The target was toxin CcdB from Leclercia.

Target sequence: MQFCVYRNKGKNKAYPYLLEVQSPLADDYLGAKLVIPLAKSDFFSSKIPERMFPLVVINGQQYRLITADIVAAPNELFGDKVADLRHQSDLIKGAIDFMFYGF

Starting nanobody, numbered sequentially along the chain: QVQLVESGGGLVQAGGSLRLSCAASGRTDSIKLMGWFRQAPGKEREFVAVVVVINGNTDYAHSVKGRFTISRDNAKNTVYLQMNSLKPEDTAVYYCAVFGKNLGGPFRFYWGQGTQVTVSS

This is the structural model for those sequences.
């Protein structure tokens, strides 16, 4: 589901969660979906440019969208749904637009 | 993997100007952001200015907006910070930064060695 958060079943432990950003109008049989990975907020040791690394809360803890690492993730990497961020869709779209100019 | 070489720091009086430059070399194909951070003594390192490599969009810390300008040259591997109307509060070590990744790893910031900027009152 677009703007829902899933546990990352992949090997990259820096990215515990995947945010699905693929439009629901896209073909669901492609075997992969576009995601932005989430990292814990302490992944950054500095005050960072907030506009391109939006802050979200998942189960009481803070995470940053690693918007520059938008990728197609194979469906097998999607674990359990852990959050629904549809109420923050404008924030997420704004970060994508800033990085990729409204593609 | 990526090497960052900063220059242009120094001592300047309040109200003055400095221009910092940073050349990136090595594995530069994964770089998505280039920019500048700074760290004053006893303080957390903080974002100053960044440029998005693919589209040239820029962002600035509130404290420097209107005074500092980030730019990138046509070679795409060098970034500049023009610092005008300098204040004593701008005194810090300034770090060139890139946001990219190593083989198989996550995206993260990589840092240069830093260049000292000192603004006297």
């Amino acid at each position: 589901m677009q703007f829902c958060v899933y546990r990352n079943k992949g090997k990259n432990k820096a990215y515990p969660y995947l945010l699905e950003v693929q439009s629901p109008l896209a073909d669901d049989y492609l075997g992969a979906k576009l995601v932005i990975p989430l990292a814990k907020s302490d992944f950054f040791s500095s005050k960072i440019p907030e506009r391109m690394f939006p802050l979200v809360v998942i189960n009481g803890q803070q995470y940053r969208l690693i918007t520059a690492d938008i990728v197609a993730a194979p469906n097998e990497l999607f674990g359990d749904k852990v959050a629904d961020l549809r109420h923050q869709s404008d924030l997420i779209k704004g970060a994508i637009d800033f990085m990729f100019y409204g593609f | 993997q990526v090497q960052l070489v900063e220059s242009g720091g120094g001592l300047v009086q309040a109200g003055g100007s400095l221009r910092l430059s940073c050349a990136a070399s090595g594995r530069t194909d994964s770089i998505k952001l280039m920019g500048w951070f700074r760290q004053a003594p006893g303080k957390e390192r903080e974002f100053v200015a960044v440029v998005v490599v693919i589209n040239g969009n820029t962002d600035y810390a509130h404290s420097v907006k209107g005074r500092f300008t980030i730019s990138r040259d046509n070679a795409k591997n060098t970034v500049y910070l023009q610092m005008n109307s300098l204040k004593p509060e701008d005194t810090a070590v300034y770090y060139c930064a890139v946001f990219g990744k190593n083989l198989g790893g996550p995206f993260r910031f990589y840092w240069g060695q830093g260049t000292q900027v000192t603004v006297s009152s």

All structures and changes in binding described here came from computation, and none was measured.

## Mutant 1: F99L + R108V

Both edits fell in the binder's CDR3. Phe99 sat against the target's Phe44, Phe53, Ile66 and Ala68, and Arg108 against the target's Phe43. Placed in the starting design, the pair shifted predicted binding sharply for the worse, so that design remained the current lead.

The mutant had no reliable modelled pose. Smaller side chains may have left this hydrophobic patch poorly covered, though neither edit could be blamed individually.

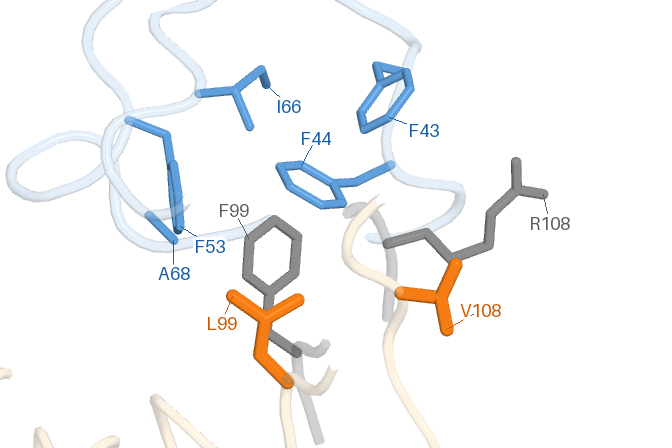
F99L + R108V near target Phe43, Phe44, Phe53, Ile66 and Ala68, with old side chains in gray, new ones in orange and target residues in blue. The close-ups each come from a single predicted structure, whose polar contacts are dashed; the text goes by what most predictions agree on, which may be fewer bonds.

## Mutant 2: K32R + F107L

Lys32 in CDR1 touched the target's Ala68. Phe107 in CDR3 rested on the target's Asp69 and hydrogen-bonded through its backbone to Tyr15. The takeaway was that predicted binding deteriorated, and the pair was dropped.

Arg32 added a hydrogen bond to the Ala68 backbone. Leu107 still touched Asp69, but both it and the binder's Pro106 lost their hold on Tyr15. That loss may have outweighed the new bond.

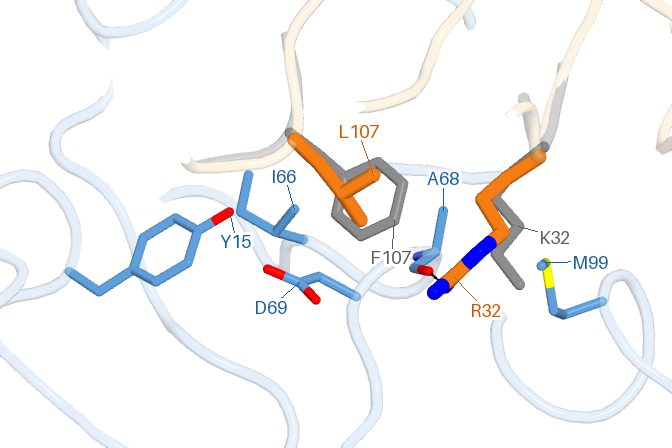
K32R + F107L with target Tyr15, Ala68 and Asp69.

## Mutant 3: I54L + F109W

Ile54 in CDR2 only grazed the target's Met99, while Phe109 in CDR3 lay against the target's Phe44, Pro49 and Phe53. Relative to the current lead, predicted affinity was neither clearly raised nor lowered, and the lead stayed.

Trp109 kept the same partners, and Leu54 reached the target's Phe100. Elsewhere, the binder's Arg45 and Val50 lost packing with the target's Ser46 and Met52, respectively. The larger ring seemed to fit without bringing any net benefit.

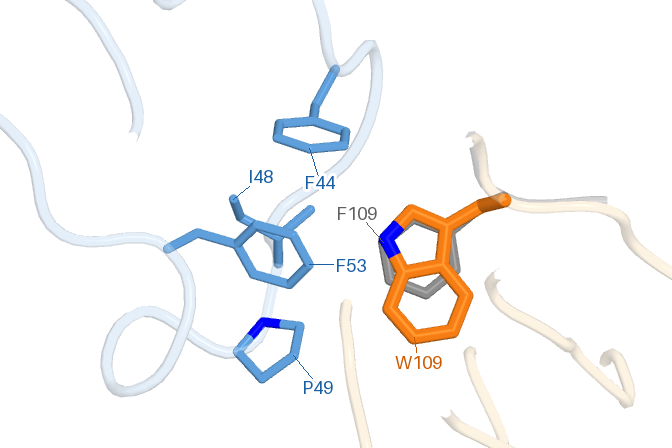
F109W with target Phe44, Ile48, Pro49 and Phe53.

## Mutant 4: L33T

Leu33 in CDR1 nestled among the target's Met52, Phe53 and Met99. Putting L33T into the current lead moved predicted binding in a strongly unfavorable direction, and the edit was discarded.

No dependable pose emerged. Threonine brought a hydroxyl to a site lined with methionine and phenylalanine, where it would probably have given up water without finding a good hydrogen-bond partner.

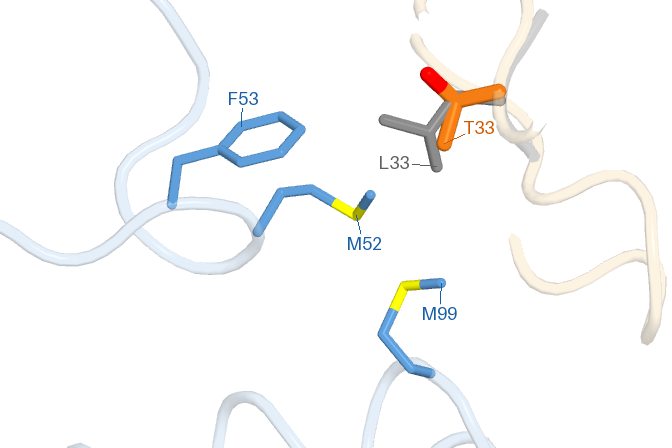
L33T with target Met52, Phe53 and Met99.

## Mutant 5: F107Y

This edit added a hydroxyl to the binder's Phe107, which touched the target's Asp69 and made the backbone hydrogen bond to Tyr15. Here, computed binding deteriorated, so the current lead was kept.

Tyr107 stayed on Asp69, but the backbone bond disappeared, as did the contact between the binder's Pro106 and Tyr15. Mutant 2 had shown the same losses, suggesting that this side chain influenced how the loop sat against the target.

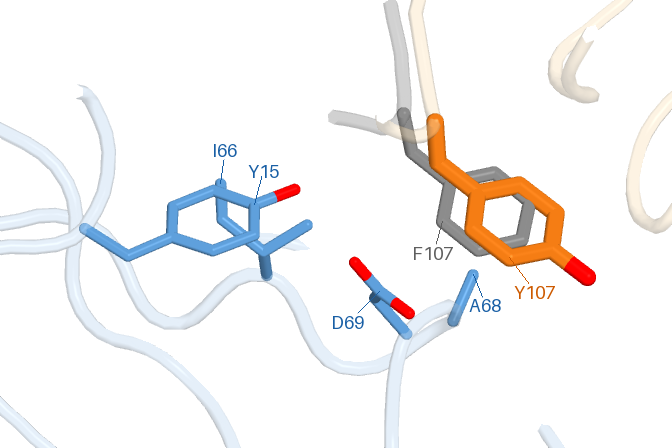
F107Y with target Tyr15, Ile66, Ala68 and Asp69.

## Mutant 6: F99L + K101R

In CDR3, Phe99 covered the target's Phe44, Phe53, Ile66 and Ala68, whereas Lys101 had no consistent partner on the target. Compared with the current lead, predicted affinity was greatly lowered, and neither edit was retained.

The complex could not be modelled with confidence. F99L was shared with mutant 1, which pointed to a need for the aromatic ring, although it was never tested alone.

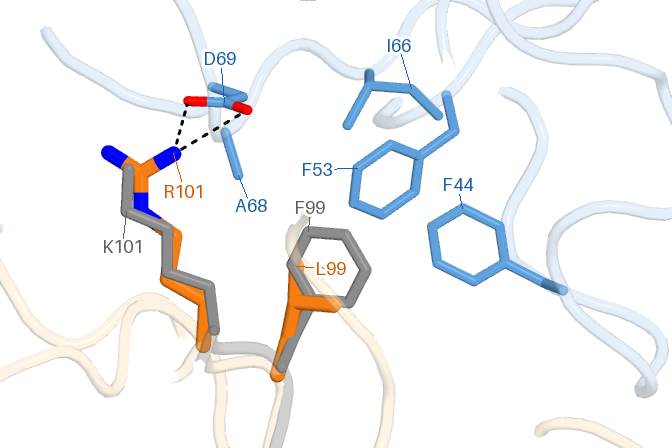
F99L + K101R with target Phe44, Phe53, Ile66, Ala68 and Asp69.

## Mutant 7: N57F

Asn57 in CDR2 leaned on the target's Phe98 and hydrogen-bonded to its backbone. In the current lead, N57F shifted modelled binding very unfavorably and was set aside.

The mutant found no convincing pose. A phenyl ring cannot replace an amide's hydrogen bond, so the likely cost was an unpartnered stretch of target backbone, perhaps with some crowding.

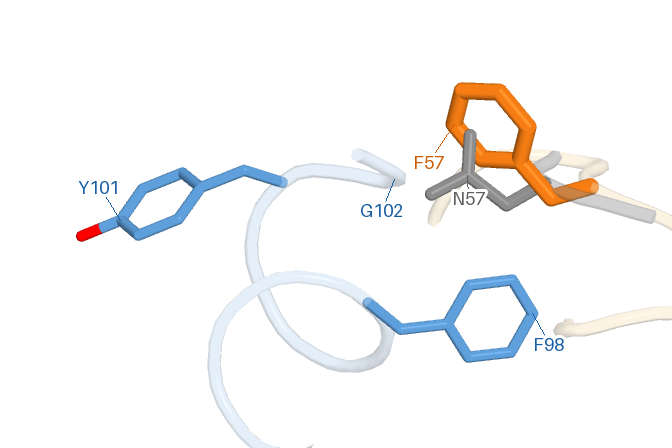
N57F with target Phe98, Tyr101 and Gly102.

## Mutant 8: L33R + P106I

The binder's Leu33 contacted the target's Met52, Phe53 and Met99, and Pro106 in CDR3 contacted Ala14, Tyr15 and Phe43 of the target. The upshot was a severe deterioration in predicted binding, and the current lead stood.

No trustworthy pose was obtained. A long, charged arginine plausibly suited the hydrophobic site around position 33 badly, in keeping with the threonine result. The effect of P106I could not be separated out.

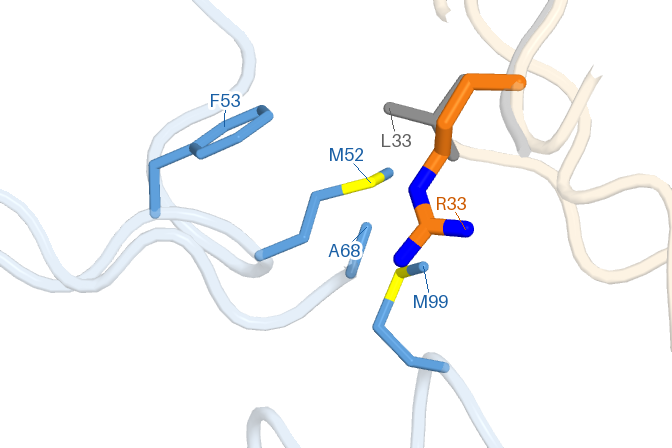
L33R laid onto the earlier design's pose, with target Met52, Phe53, Ala68 and Met99.

## Mutant 9: F107T

A small polar residue replaced the binder's Phe107, with its Asp69 contact and backbone bond to Tyr15 on the target. Against the current lead, predicted affinity was lowered, and the edit was not adopted.

Thr107 still touched Asp69. The binder gained a salt bridge from Lys101 to Asp69 and a hydrogen bond from Glu44 to the target's Lys47 backbone, but lost the bond from Arg45 to the target's Ser46. Positions 106 and 107 again let go of Tyr15, a likely contributor to the decline.

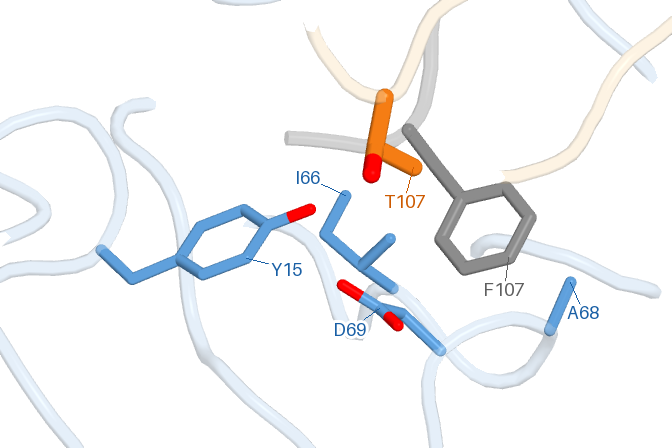
F107T with target Tyr15, Ile66, Ala68 and Asp69.

## Mutant 10: L33V + P106V

Valine replaced both the binder's Leu33, beside target Met52, Phe53 and Met99, and its Pro106, beside target Ala14, Tyr15 and Phe43. Together the edits shifted predicted binding favorably, and this mutant became the current lead.

Val33 kept only Met52, Val106 touched Tyr15 and Phe43, and the binder's Asp59 newly met the target's Phe98. The edited residues had fewer partners, so their contacts did not explain the gain, and neither could be credited alone. Valine resembles threonine in shape, which hinted that polarity had been the trouble in mutant 4.

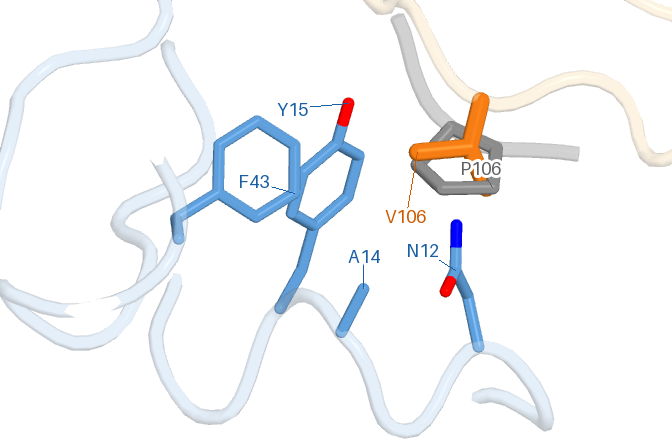
P106V with target Asn12, Ala14, Tyr15 and Phe43.

## Mutant 11: K32M

In the new lead, Lys32 of CDR1 still touched the target's Ala68. The takeaway for K32M was that predicted binding worsened, and lysine was kept.

Met32 retained Ala68 and also reached the target's Met99 and Phe100. However, the binder's framework residues Phe37 and Arg45 lost their contacts with the target's Ser46, including the hydrogen bond. The extra hydrophobic contact may have tilted the binder at the expense of the framework's grip.

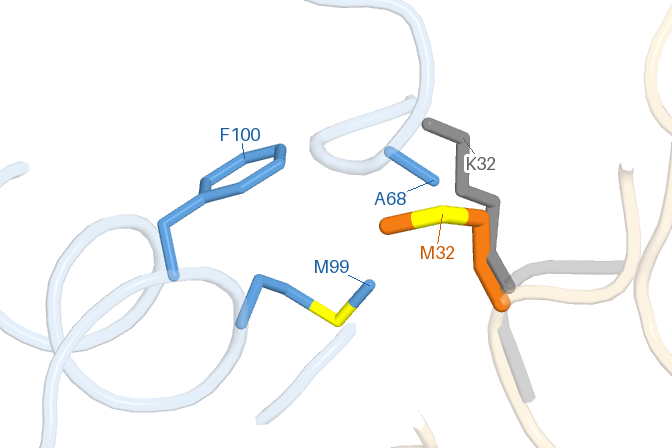
K32M with target Ala68, Met99 and Phe100.

## Mutant 12: N55Y + T58S

In CDR2, Asn55 hydrogen-bonded to the backbone of the target's Phe98, Met99 and Tyr101, while Thr58 merely brushed the target's Arg51 and Phe98. Relative to the current lead, expected affinity fell steeply, and the pair was rejected.

The modelling gave no settled pose. N55Y was the likelier cause, since a bulky tyrosine could hardly reproduce the bonds of a compact amide at the end of a target helix, but the edits were not separated.

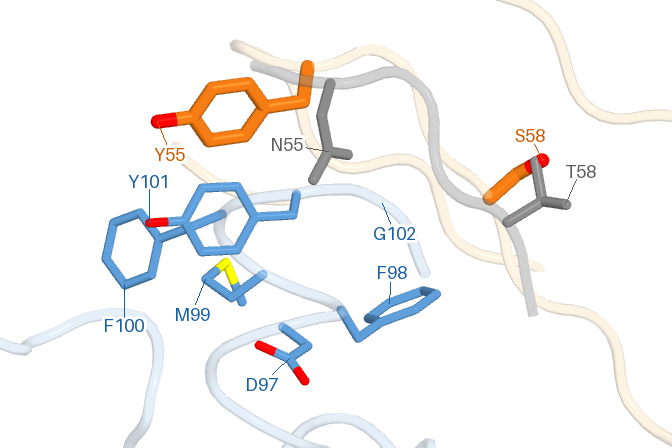
N55Y + T58S with target Phe98, Met99, Phe100 and Tyr101.

## Mutant 13: K101Q

Lys101 in CDR3 made only slight contact with the target's Asp69. Placed in the current lead, K101Q shifted predicted binding heavily for the worse and was not carried forward.

Gln101 had no lasting target contact. The binder also lost its contacts from Glu44 to target Lys47 and from Val50 to target Met52, along with Arg45's hydrogen bond to target Ser46. Removing a positive charge near Asp69 may have mattered, though such a faint original contact did not account for so large a drop.

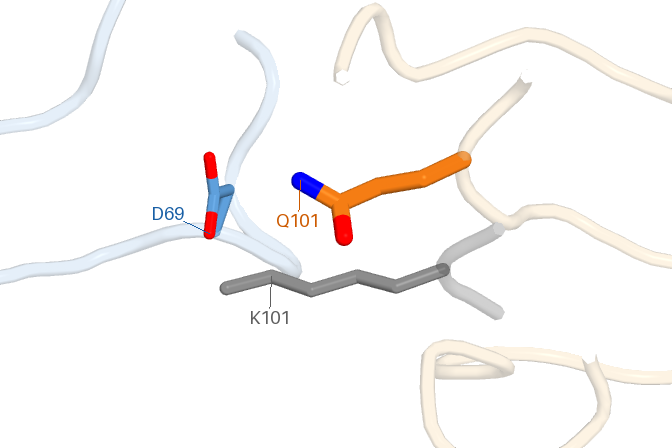
K101Q with target Asp69.

## Mutant 14: F107M

In the current lead, the binder's Phe107 rested on the target's Asp69 but no longer made its backbone bond to Tyr15. With F107M, predicted binding improved greatly, and this mutant took over as the lead.

Met107 restored the Tyr15 bond and touched both Ala68 and Asp69. The binder's Lys101 formed a salt bridge with Asp69, while its Phe37 lost contact with the target's Ile48. A flexible, unbranched side chain probably let the loop settle more closely. Leucine, tyrosine and threonine had all lacked the Tyr15 bond, although they were tested before the valines were introduced.

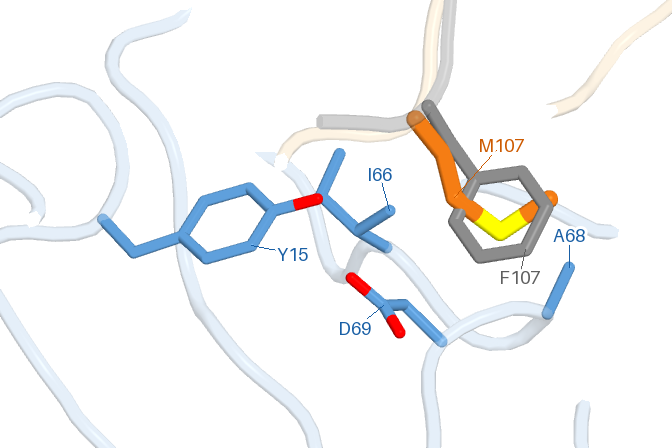
F107M with target Tyr15, Ile66, Ala68 and Asp69.

## Mutant 15: K32I + R108W

The binder's Lys32 touched the target's Ala68, and its Arg108 lay against the target's Phe43. Compared with the current lead, predicted affinity was much lower, so both original residues stayed.

No credible pose was found. Branched isoleucine or bulky tryptophan may have fitted poorly where a long, flexible, charged side chain had been. The responsible edit could not be identified.

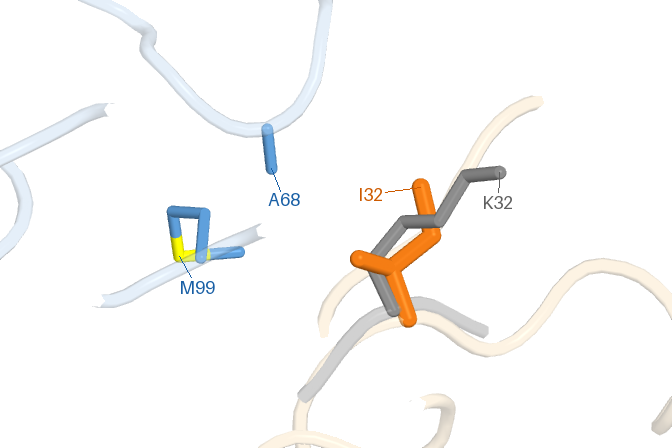
K32I laid onto the earlier design's pose, with target Ala68 and Met99.

## Mutant 16: V50I + N57L

In CDR2, Val50 contacted the target's Pro49 and Met52. Asn57 touched the target's Phe98 and hydrogen-bonded to the backbone of Phe98 and Tyr101. These edits shifted computed binding strongly in the unfavorable direction, and the current lead was unchanged.

Ile50 kept Pro49 but traded Met52 for Phe98, and the binder's Phe37 regained target Ile48. Leu57 touched only the target's Gly102, and the neighboring Asn55 lost its bond to Phe98. As with N57F, removing the amide was the probable problem, though V50I may have contributed.

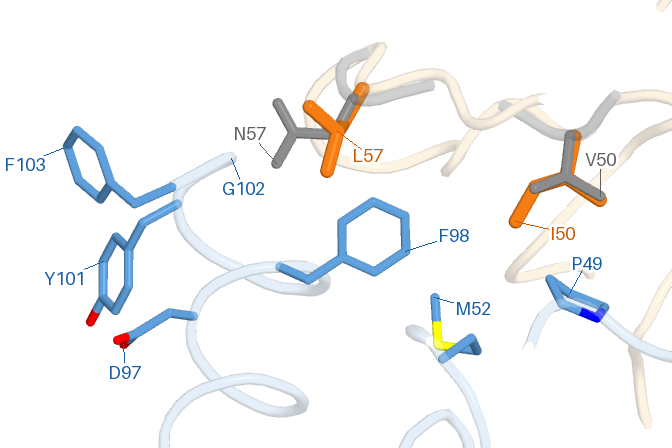
V50I + N57L with target Pro49, Met52, Phe98, Tyr101 and Gly102.

## Mutant 17: T58L

Thr58 in CDR2 only skimmed the target's Phe98. The takeaway for T58L was that predicted binding held about steady, and the current lead was retained.

Leu58 made glancing contact with the target's Arg51 and Phe98. The binder's Phe37 picked up target Ile48, while its Val50 lost target Met52. Position 58 apparently lay too far toward the edge for a larger hydrophobic side chain to help.

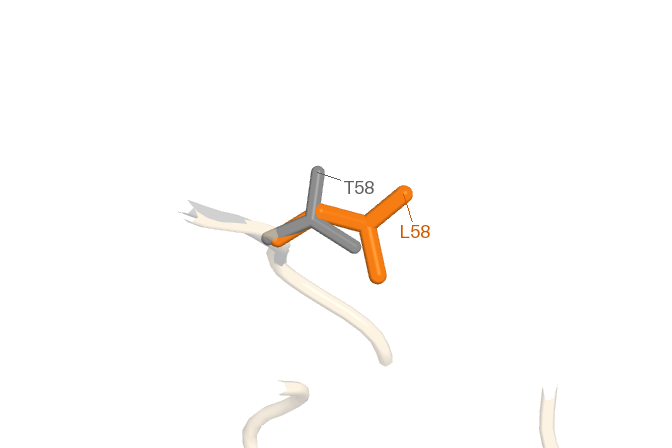
T58L, with no target residue close enough to be drawn.

## Mutant 18: V106W + F109W

In CDR3 of the current lead, Val106 touched the target's Ala14, Tyr15 and Phe43, and Phe109 touched the target's Phe44 and Phe53. Relative to that lead, predicted affinity was lowered, and the pair was dropped.

Trp106 added the target's Asn12 and Trp109 added its Pro49. The binder's Phe37 gained target Ile48, but Met107 moved from target Ala68 to Ile66, and Arg108 lost Phe43. The large rings may have displaced their neighbors. F109W had appeared harmless in mutant 3, making V106W the likelier, but unproven, cause.

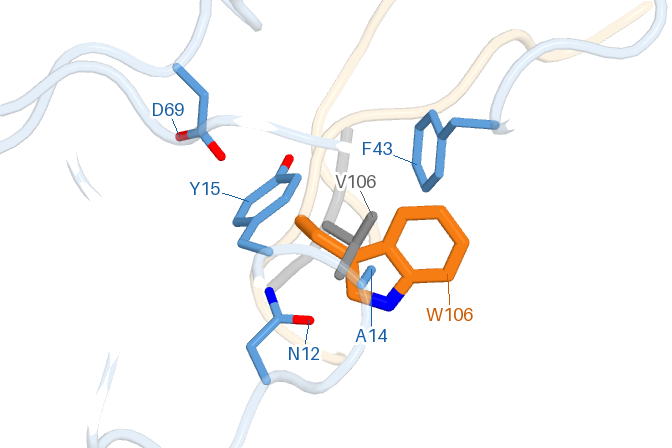
V106W with target Asn12, Ala14, Tyr15, Phe43 and Asp69.

## The resulting design

The best design overall was mutant 14, carrying L33V + P106V + F107M. It had a confidently modelled interface and was predicted to bind far better than the start.

Final sequence: QVQLVESGGGLVQAGGSLRLSCAASGRTDSIKVMGWFRQAPGKEREFVAVVVVINGNTDYAHSVKGRFTISRDNAKNTVYLQMNSLKPEDTAVYYCAVFGKNLGGVMRFYWGQGTQVTVSS

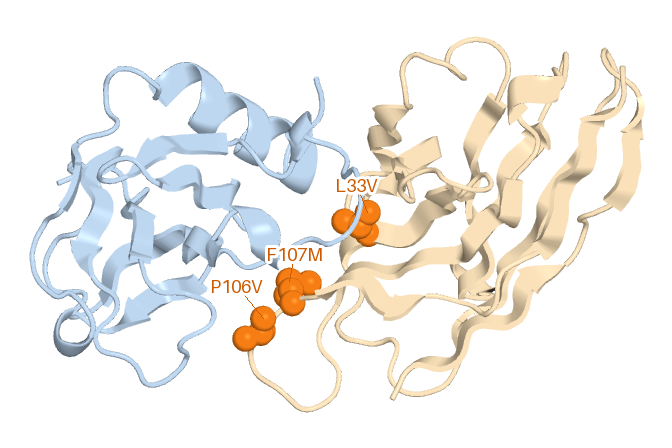
The whole final complex, with the target in pale blue, the binder in pale orange and side chains that differ from the start as orange spheres.

## What the predictions favored

The predictions favored a hydrophobic center, with aromatic binder residues at 99 and 109 against the target's Phe44 and Phe53, and a nonpolar residue at 33 beside its Met52. In CDR2, they favored Asn55 and Asn57, whose amides bonded to the target backbone from Phe98 to Tyr101. In CDR3, they favored flexible Met107 with its backbone bond to target Tyr15, a compact Val106 (introduced together with Val33), and Lys101 facing target Asp69.

The binder's Lys32 and Arg108 were best left in place. Its framework residues Arg45 and Phe47, never edited, paired backbone to backbone with the target's Lys47, and Arg45's bond to target Ser46 vanished in several mutants predicted to be weaker.

The changes to avoid were polar or charged residues at binder position 33, hydrophobic or aromatic replacements for the asparagines, loss of the charge at 101, and probably leucine at 99 or tryptophan at 106. Extra contacts at an edited position did not raise predicted affinity when established contacts elsewhere were given up.